The target was the HicB-like antitoxin of toxin-antitoxin system domain-containing protein from Candidatus Curtissbacteria.

Target sequence: MKFVSDQYTFRVIFESDEGGYHAYVPVLVGCHTWGKTLEEVRENIREAIKSHVGSLIKDGQKVPAEIGFEGLEIFSANELQSPRA

Starting nanobody, numbered sequentially along the chain: QVQLQESGGGLVQAGGSLRLSCATSTHLSGGYFMAWFRQAPGKEREFVAVLDWSGRYTDYANSVKNRFTISRDNAKNTVYLQMNSLKPEDTAVYYCAATDGSLSLAFDEDYDNWGQGTQVTVSS

Backbone model:
């Protein structure tokens, strides 16, 4: 195994989907899972990441690095009113 | 327990198109994932594409991105792989696979139901 750090960070996207939750990891192509509850899908995606990274290493492939960040920006309706109308 | 049957393989000239089909023995529900893998002679079986059964989420191997499209027809219990701009290196046996509880979806050990495969040969 070749790790370059003591910690690795992966962004995970969680969305409601068809009576449960879908989760995926944008930098890990094909790393998707589903769970009936949010608690279940959180556990499933952690295991999916470990399995995916383990398979990459077994196959001699590089583990992709997370190079981006996400944020939430909150606006009031008043802030979104446009003077161009 | 889900039975899978591939069809639609054949011989095609480079630059051509094929559509593969994978029929499932039963109607699948949320939580299922369907994938295509392929195996060229002398190589390990490799991931091609995955689709969740809702149809909202797809992902593709980089080698086929923008050329192949995975889709489904819920009324026919069928998943498709539309393959365009085919190259000789796409020559392989193509397998469909399914799972309902996998941890990761990009590796063949992630799937517990497999079809028998259909040959795709891309000439010259």
């Amino acid at each position: 195994m070749k790790f370059v750090s003591d910690q690795y960070t992966f962004r995970v996207i969680f969305e409601s989907d068809e009576g449960g939750y879908h989760a995926y990891v944008p930098v890990l192509v094909g790393c998707h899972t589903w769970g009936k509850t949010l608690e279940e899908v959180r556990e499933n995606i952690r295991e999916a990441i470990k399995s995916h990274v383990g398979s990459l290493i077994k196959d001699g492939q590089k583990v992709p690095a997370e190079i981006g960040f996400e944020g939430l920006e909150i606006f009031s309706a008043n802030e979104l009113q446009s003077p161009r109308a | 327990q889900v039975q899978l049957q591939e069809s639609g393989g054949g011989l095609v000239q480079a630059g051509g198109s094929l559509r593969l089909s994978c029929a499932t023995s039963t109607h699948l529900s949320g939580g299922y994932f369907m994938a295509w893998f392929r195996q060229a002679p002398g190589k390990e079986r490799e991931f091609v594409a995955v689709l969740d059964w809702s149809g909202r989420y797809t992902d593709y191997a980089n080698s086929v991105k923008n050329r192949f499209t995975i889709s489904r027809d819920n009324a026919k219990n069928t998943v498709y792989l539309q393959m365009n701009s085919l190259k000789p290196e796409d020559t392989a046996v193509y397998y469909c696979a399914a799972t309902d509880g996998s941890l990761s979806l990009a590796f063949d050990e992630d799937y517990d139901n497999w079809g028998q495969g259909t040959q795709v040969t891309v000439s010259s």

All structures and outcomes here were computed, with no affinity measurements behind them.

The first variant combined binder edits F33→I in CDR1 and L103→R in CDR3, a predicted regression from the starting design, which remained the current lead. F33 had packed against target H22, H32, T33 and W34, and L103 against target A48 and S51. The variant could not be placed reliably, and neither edit could be blamed alone.

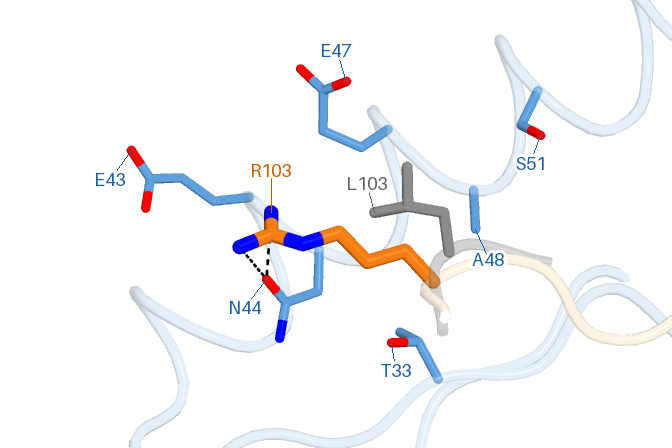
Binder L103→R near target A48 and S51, with the old side chain gray, the new one orange and target residues blue. In every panel, a dashed line is a polar contact in that particular model; only those that persist from model to model count as bonds in the text.

Under R56→P in CDR2, the interface was predicted to weaken. Arginine had formed a salt bridge with target D17, and no dependable pose emerged without it. Proline removed the charge and restricted the backbone, either of which could have mattered.

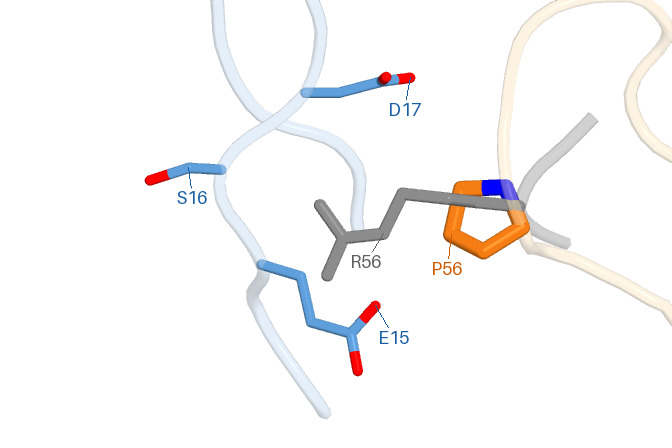
Binder R56→P beside target E15, S16 and D17.

S104→I in CDR3 was predicted to be detrimental to binding. Serine had both packed against target H52 and hydrogen-bonded to it. The variant's placement was uncertain, but a bulkier side chain with no hydroxyl plausibly suited this polar spot poorly.

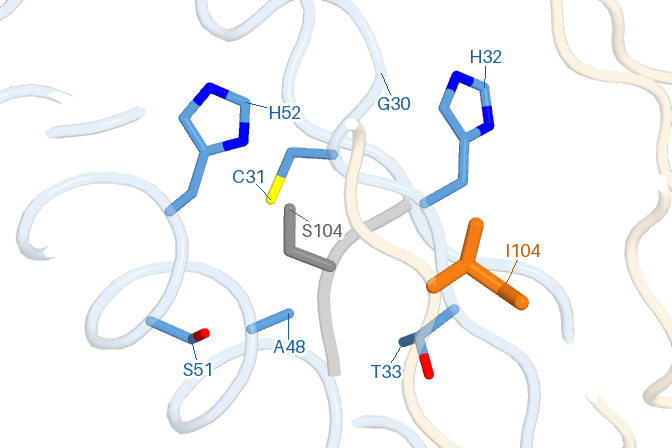
Binder S104→I, laid onto the earlier pose, near target H32, S51 and H52.

Against the current lead, R56→G was predicted to leave a poorer binder. Glycine could not bridge to target D17, and the model found no convincing arrangement. Since a flexible residue had fared like a rigid one, the missing arginine side chain seemed the likelier cause.

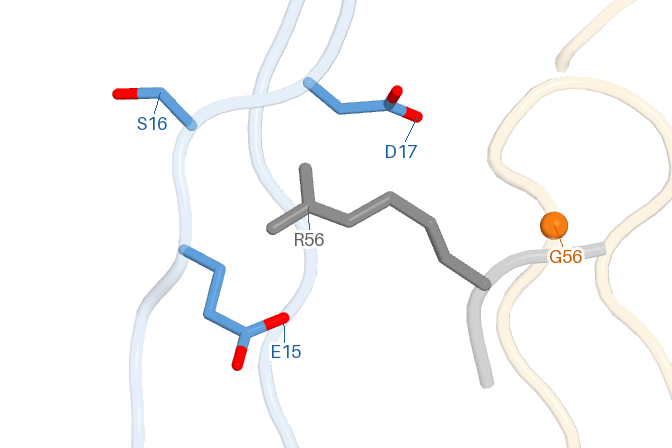
Binder R56→G beside target E15, S16 and D17.

For S102→A with F107→W, both in CDR3, the prediction was no real difference in affinity, and neither was kept. Position 102 only grazed target T33 either way. Tryptophan preserved phenylalanine's packing on target H52, S55 and L56 and added a hydrogen bond to target D59. Losses elsewhere may have offset this: binder Y57 and A106 stopped packing on target D17 and G30, respectively, and binder E109 lost its hydrogen bond to target S55.

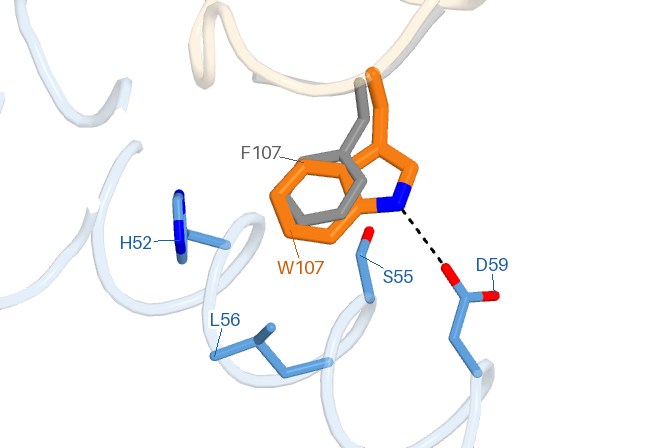
Binder F107→W with target H52, S55, L56 and D59.

S102→R was a predicted improvement and became the current lead. Where serine had hardly reached target T33, arginine packed against N44 on the target helix. Its length probably helped, and its charge may have suited the nearby target E43 and E47, although no salt bridge appeared.

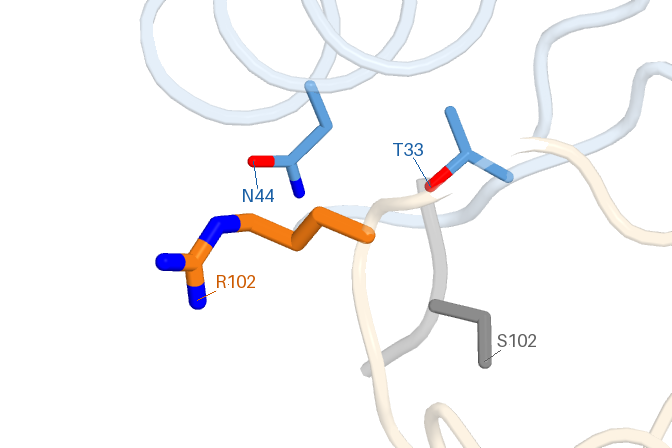
Binder S102→R with target T33 and N44.

With L103→S and S104→V together, the modelled interface became weaker. Leucine had rested on target S51, while serine 104 had packed on and hydrogen-bonded to target H52. The variant had no trustworthy pose. Valine recalled the earlier isoleucine at 104, but its effect could not be separated from the loss of leucine.

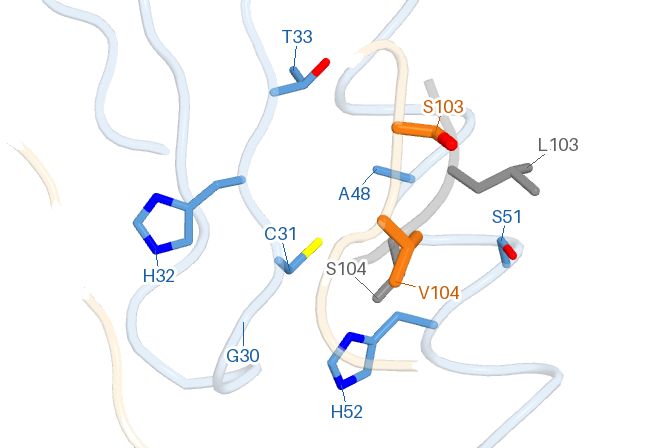
Binder L103→S and S104→V near target A48, S51 and H52.

L103→F was predicted to benefit binding and was carried forward. Leucine had packed only on target S51, whereas the ring also reached T33, E47 and A48. Binder R102 gained a hydrogen bond from its backbone to target T33, and binder S104 gained bonds to the backbone of target G30 and H32, though binder A106 left target G30. The gain may have come from this reseating of the loop as much as from the ring.

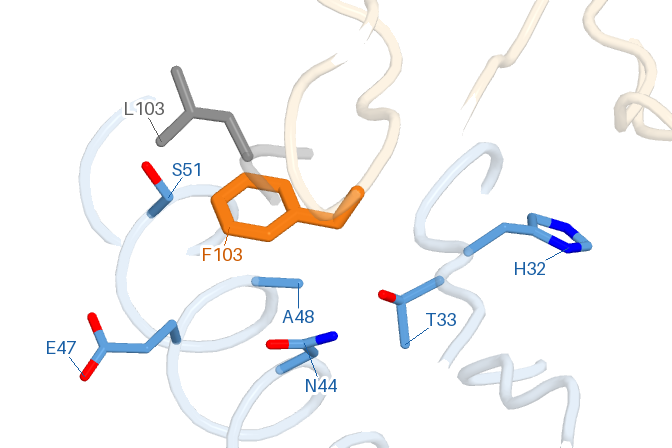
Binder L103→F, with the old binder laid onto the new pose, near target T33, E47, A48 and S51.

R56→F was expected to make a poorer binder than the current lead. Phenylalanine gave up the salt bridge to target D17 and made no lasting contact in return. Bulk alone did not substitute for arginine, which suggested that this acidic edge of the target called for a positive charge.

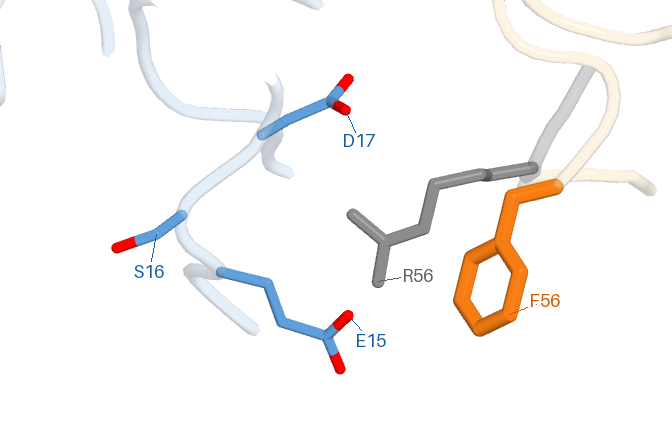
Binder R56→F beside target E15, S16 and D17.

The computed verdict on F107→G was a large loss in affinity. The ring had covered target H52, S55 and L56, and without it the binder could not be positioned with any certainty. That packing was probably an anchor, though glycine may also have loosened CDR3.

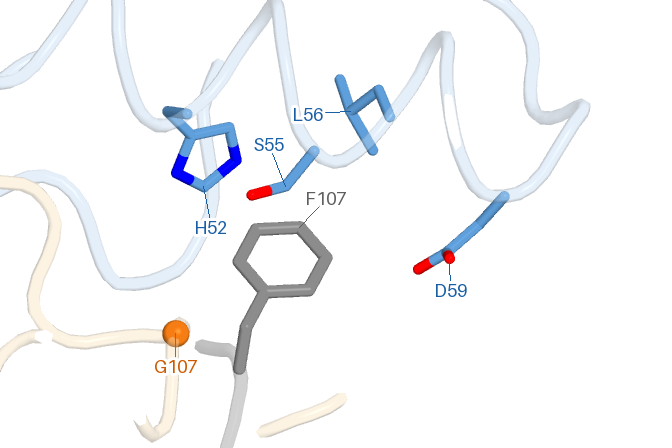
Binder F107→G with target H52, S55, L56 and D59.

Binder G30→S in CDR1 with L105→K in CDR3 gave a predicted improvement, and both entered the current lead. Serine packed on target W34, which glycine had only brushed. Leucine had packed on target C31, A48, S51 and H52. Lysine kept the latter two contacts, hydrogen-bonded to target S51 and S55, and paired backbones with target G30.

Binder S104 added a bond to the target H32 backbone and binder D110 one to target S51. Against that, binder Y57 left target D17, and binder E44 came near the like-charged target D59. Lysine's long chain and polar tip plausibly suited the serine-bearing helix, but neither edit was tested alone.

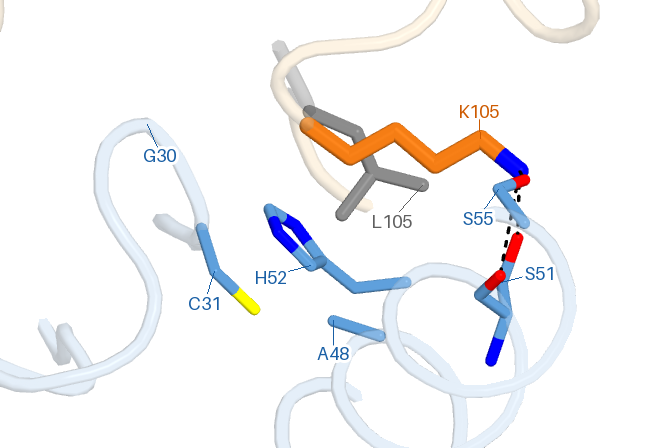
Binder L105→K with target G30, S51, H52 and S55.

Under S104→T, the interface was predicted to become much weaker. Threonine kept the bond to the target G30 backbone and the backbone pairing with target H32, but lost serine's additional bond to the H32 backbone. The bonds from binder K105 to target S55 and binder D110 to target S51 also disappeared. Like isoleucine and valine, threonine branches close to the backbone, so crowding was a plausible common cause.

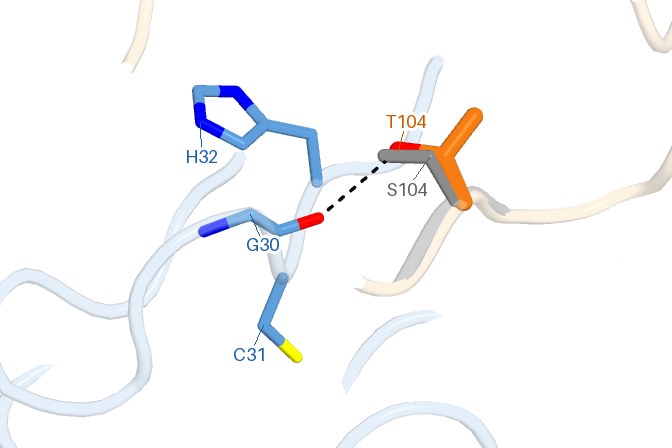
Binder S104→T with target G30, C31 and H32.

E109→Y in CDR3 was predicted to be strongly detrimental. Tyrosine kept glutamate's hydrogen bond to target S55 and even packed against that residue. However, binder K105 lost its packing on target H52 and its bond to target S55, and binder D110 lost its bond to target S51. The ring may have displaced its neighbors from the helix.

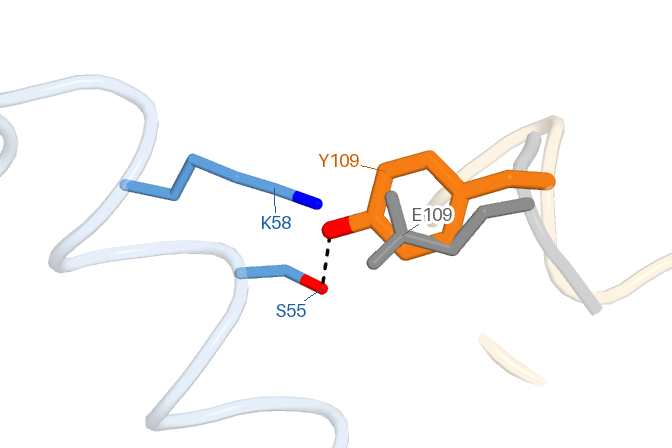
Binder E109→Y with target S55 and K58.

F103→E was predicted to yield a better binder and became the current lead. Glutamate packed only on target S51, giving up the ring's contacts with T33, E47 and A48. Binder F33 gained packing on target W34, while binder S104 packed on target C31 and bonded through its backbone to target S51. Binder E44 no longer lay near target D59. The bonds from binder R102 to target T33 and binder S104 to target G30 were lost. These mixed changes did not clearly explain the gain, though the loop may again have settled more favorably.

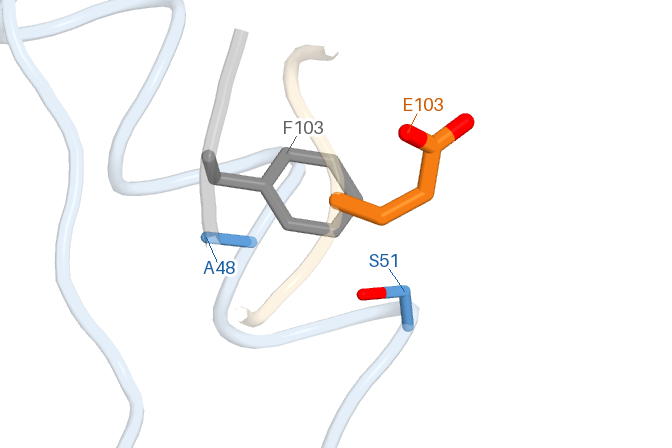
Binder F103→E, with the old binder laid onto the new pose, near target A48 and S51.

For E109→S, the prediction was essentially unchanged affinity, and the current lead stood. Glutamate by then had a salt bridge to target K58 as well as its bond to target S55, whereas serine scarcely met S55. Those interactions seemed dispensable, pointing to bulk rather than lost charge as tyrosine's problem.

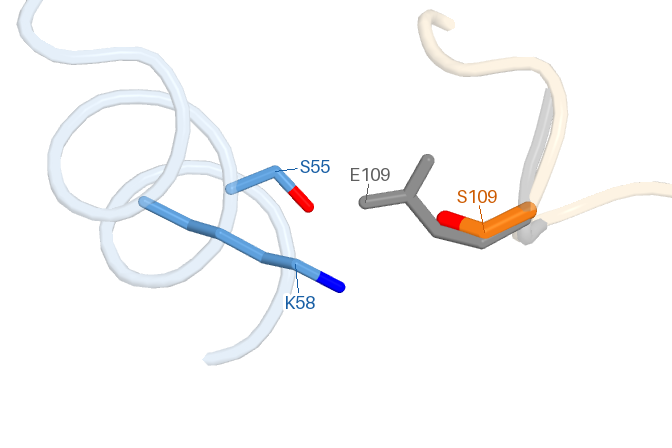
Binder E109→S with target S55 and K58.

G101→S in CDR3 brought no predicted change from the current lead and was not adopted. Neither residue touched the target consistently, and the loss of binder S104's packing on target C31 apparently cost little.

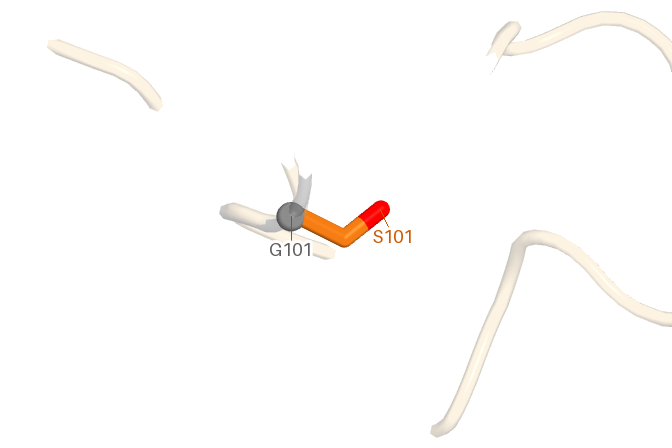
Binder G101→S, with no target residue close enough to be drawn.

The best design carried G30→S, S102→R, L103→E (by way of phenylalanine) and L105→K. It was predicted to bind far better than the start, with a confidently modelled interface.

Final sequence: QVQLQESGGGLVQAGGSLRLSCATSTHLSSGYFMAWFRQAPGKEREFVAVLDWSGRYTDYANSVKNRFTISRDNAKNTVYLQMNSLKPEDTAVYYCAATDGRESKAFDEDYDNWGQGTQVTVSS

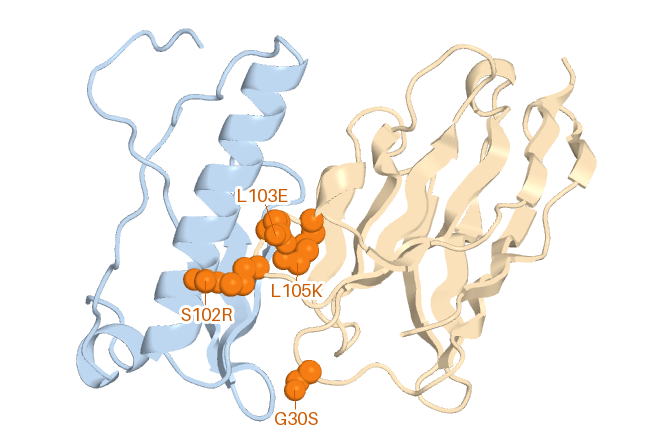
The whole final complex, with the target pale blue, the binder pale orange and side chains that differ from the start as orange spheres.

Overall, the predictions favored arginine at binder 56 facing target D17, a large aromatic at 107 over target H52, S55 and L56, and small, unbranched serine at 104 near target C31 and H52. They also favored arginine at 102, reaching target N44 and E47, and glutamate at 103 over phenylalanine or leucine, for less clear reasons. Binder S30 and K105 were supported only as a pair, with S30 on target W34 and K105 finally lying along target G30 and H32.

Binder F33, Y57 and D59 covered the target's strands and adjoining loop, but none was varied alone. Serine was tolerated at binder 101 and 109. The changes the predictions argued against were removing the positive charge at 56, branching the side chain at 104, stripping the ring from 107 and putting a bulky aromatic at 109.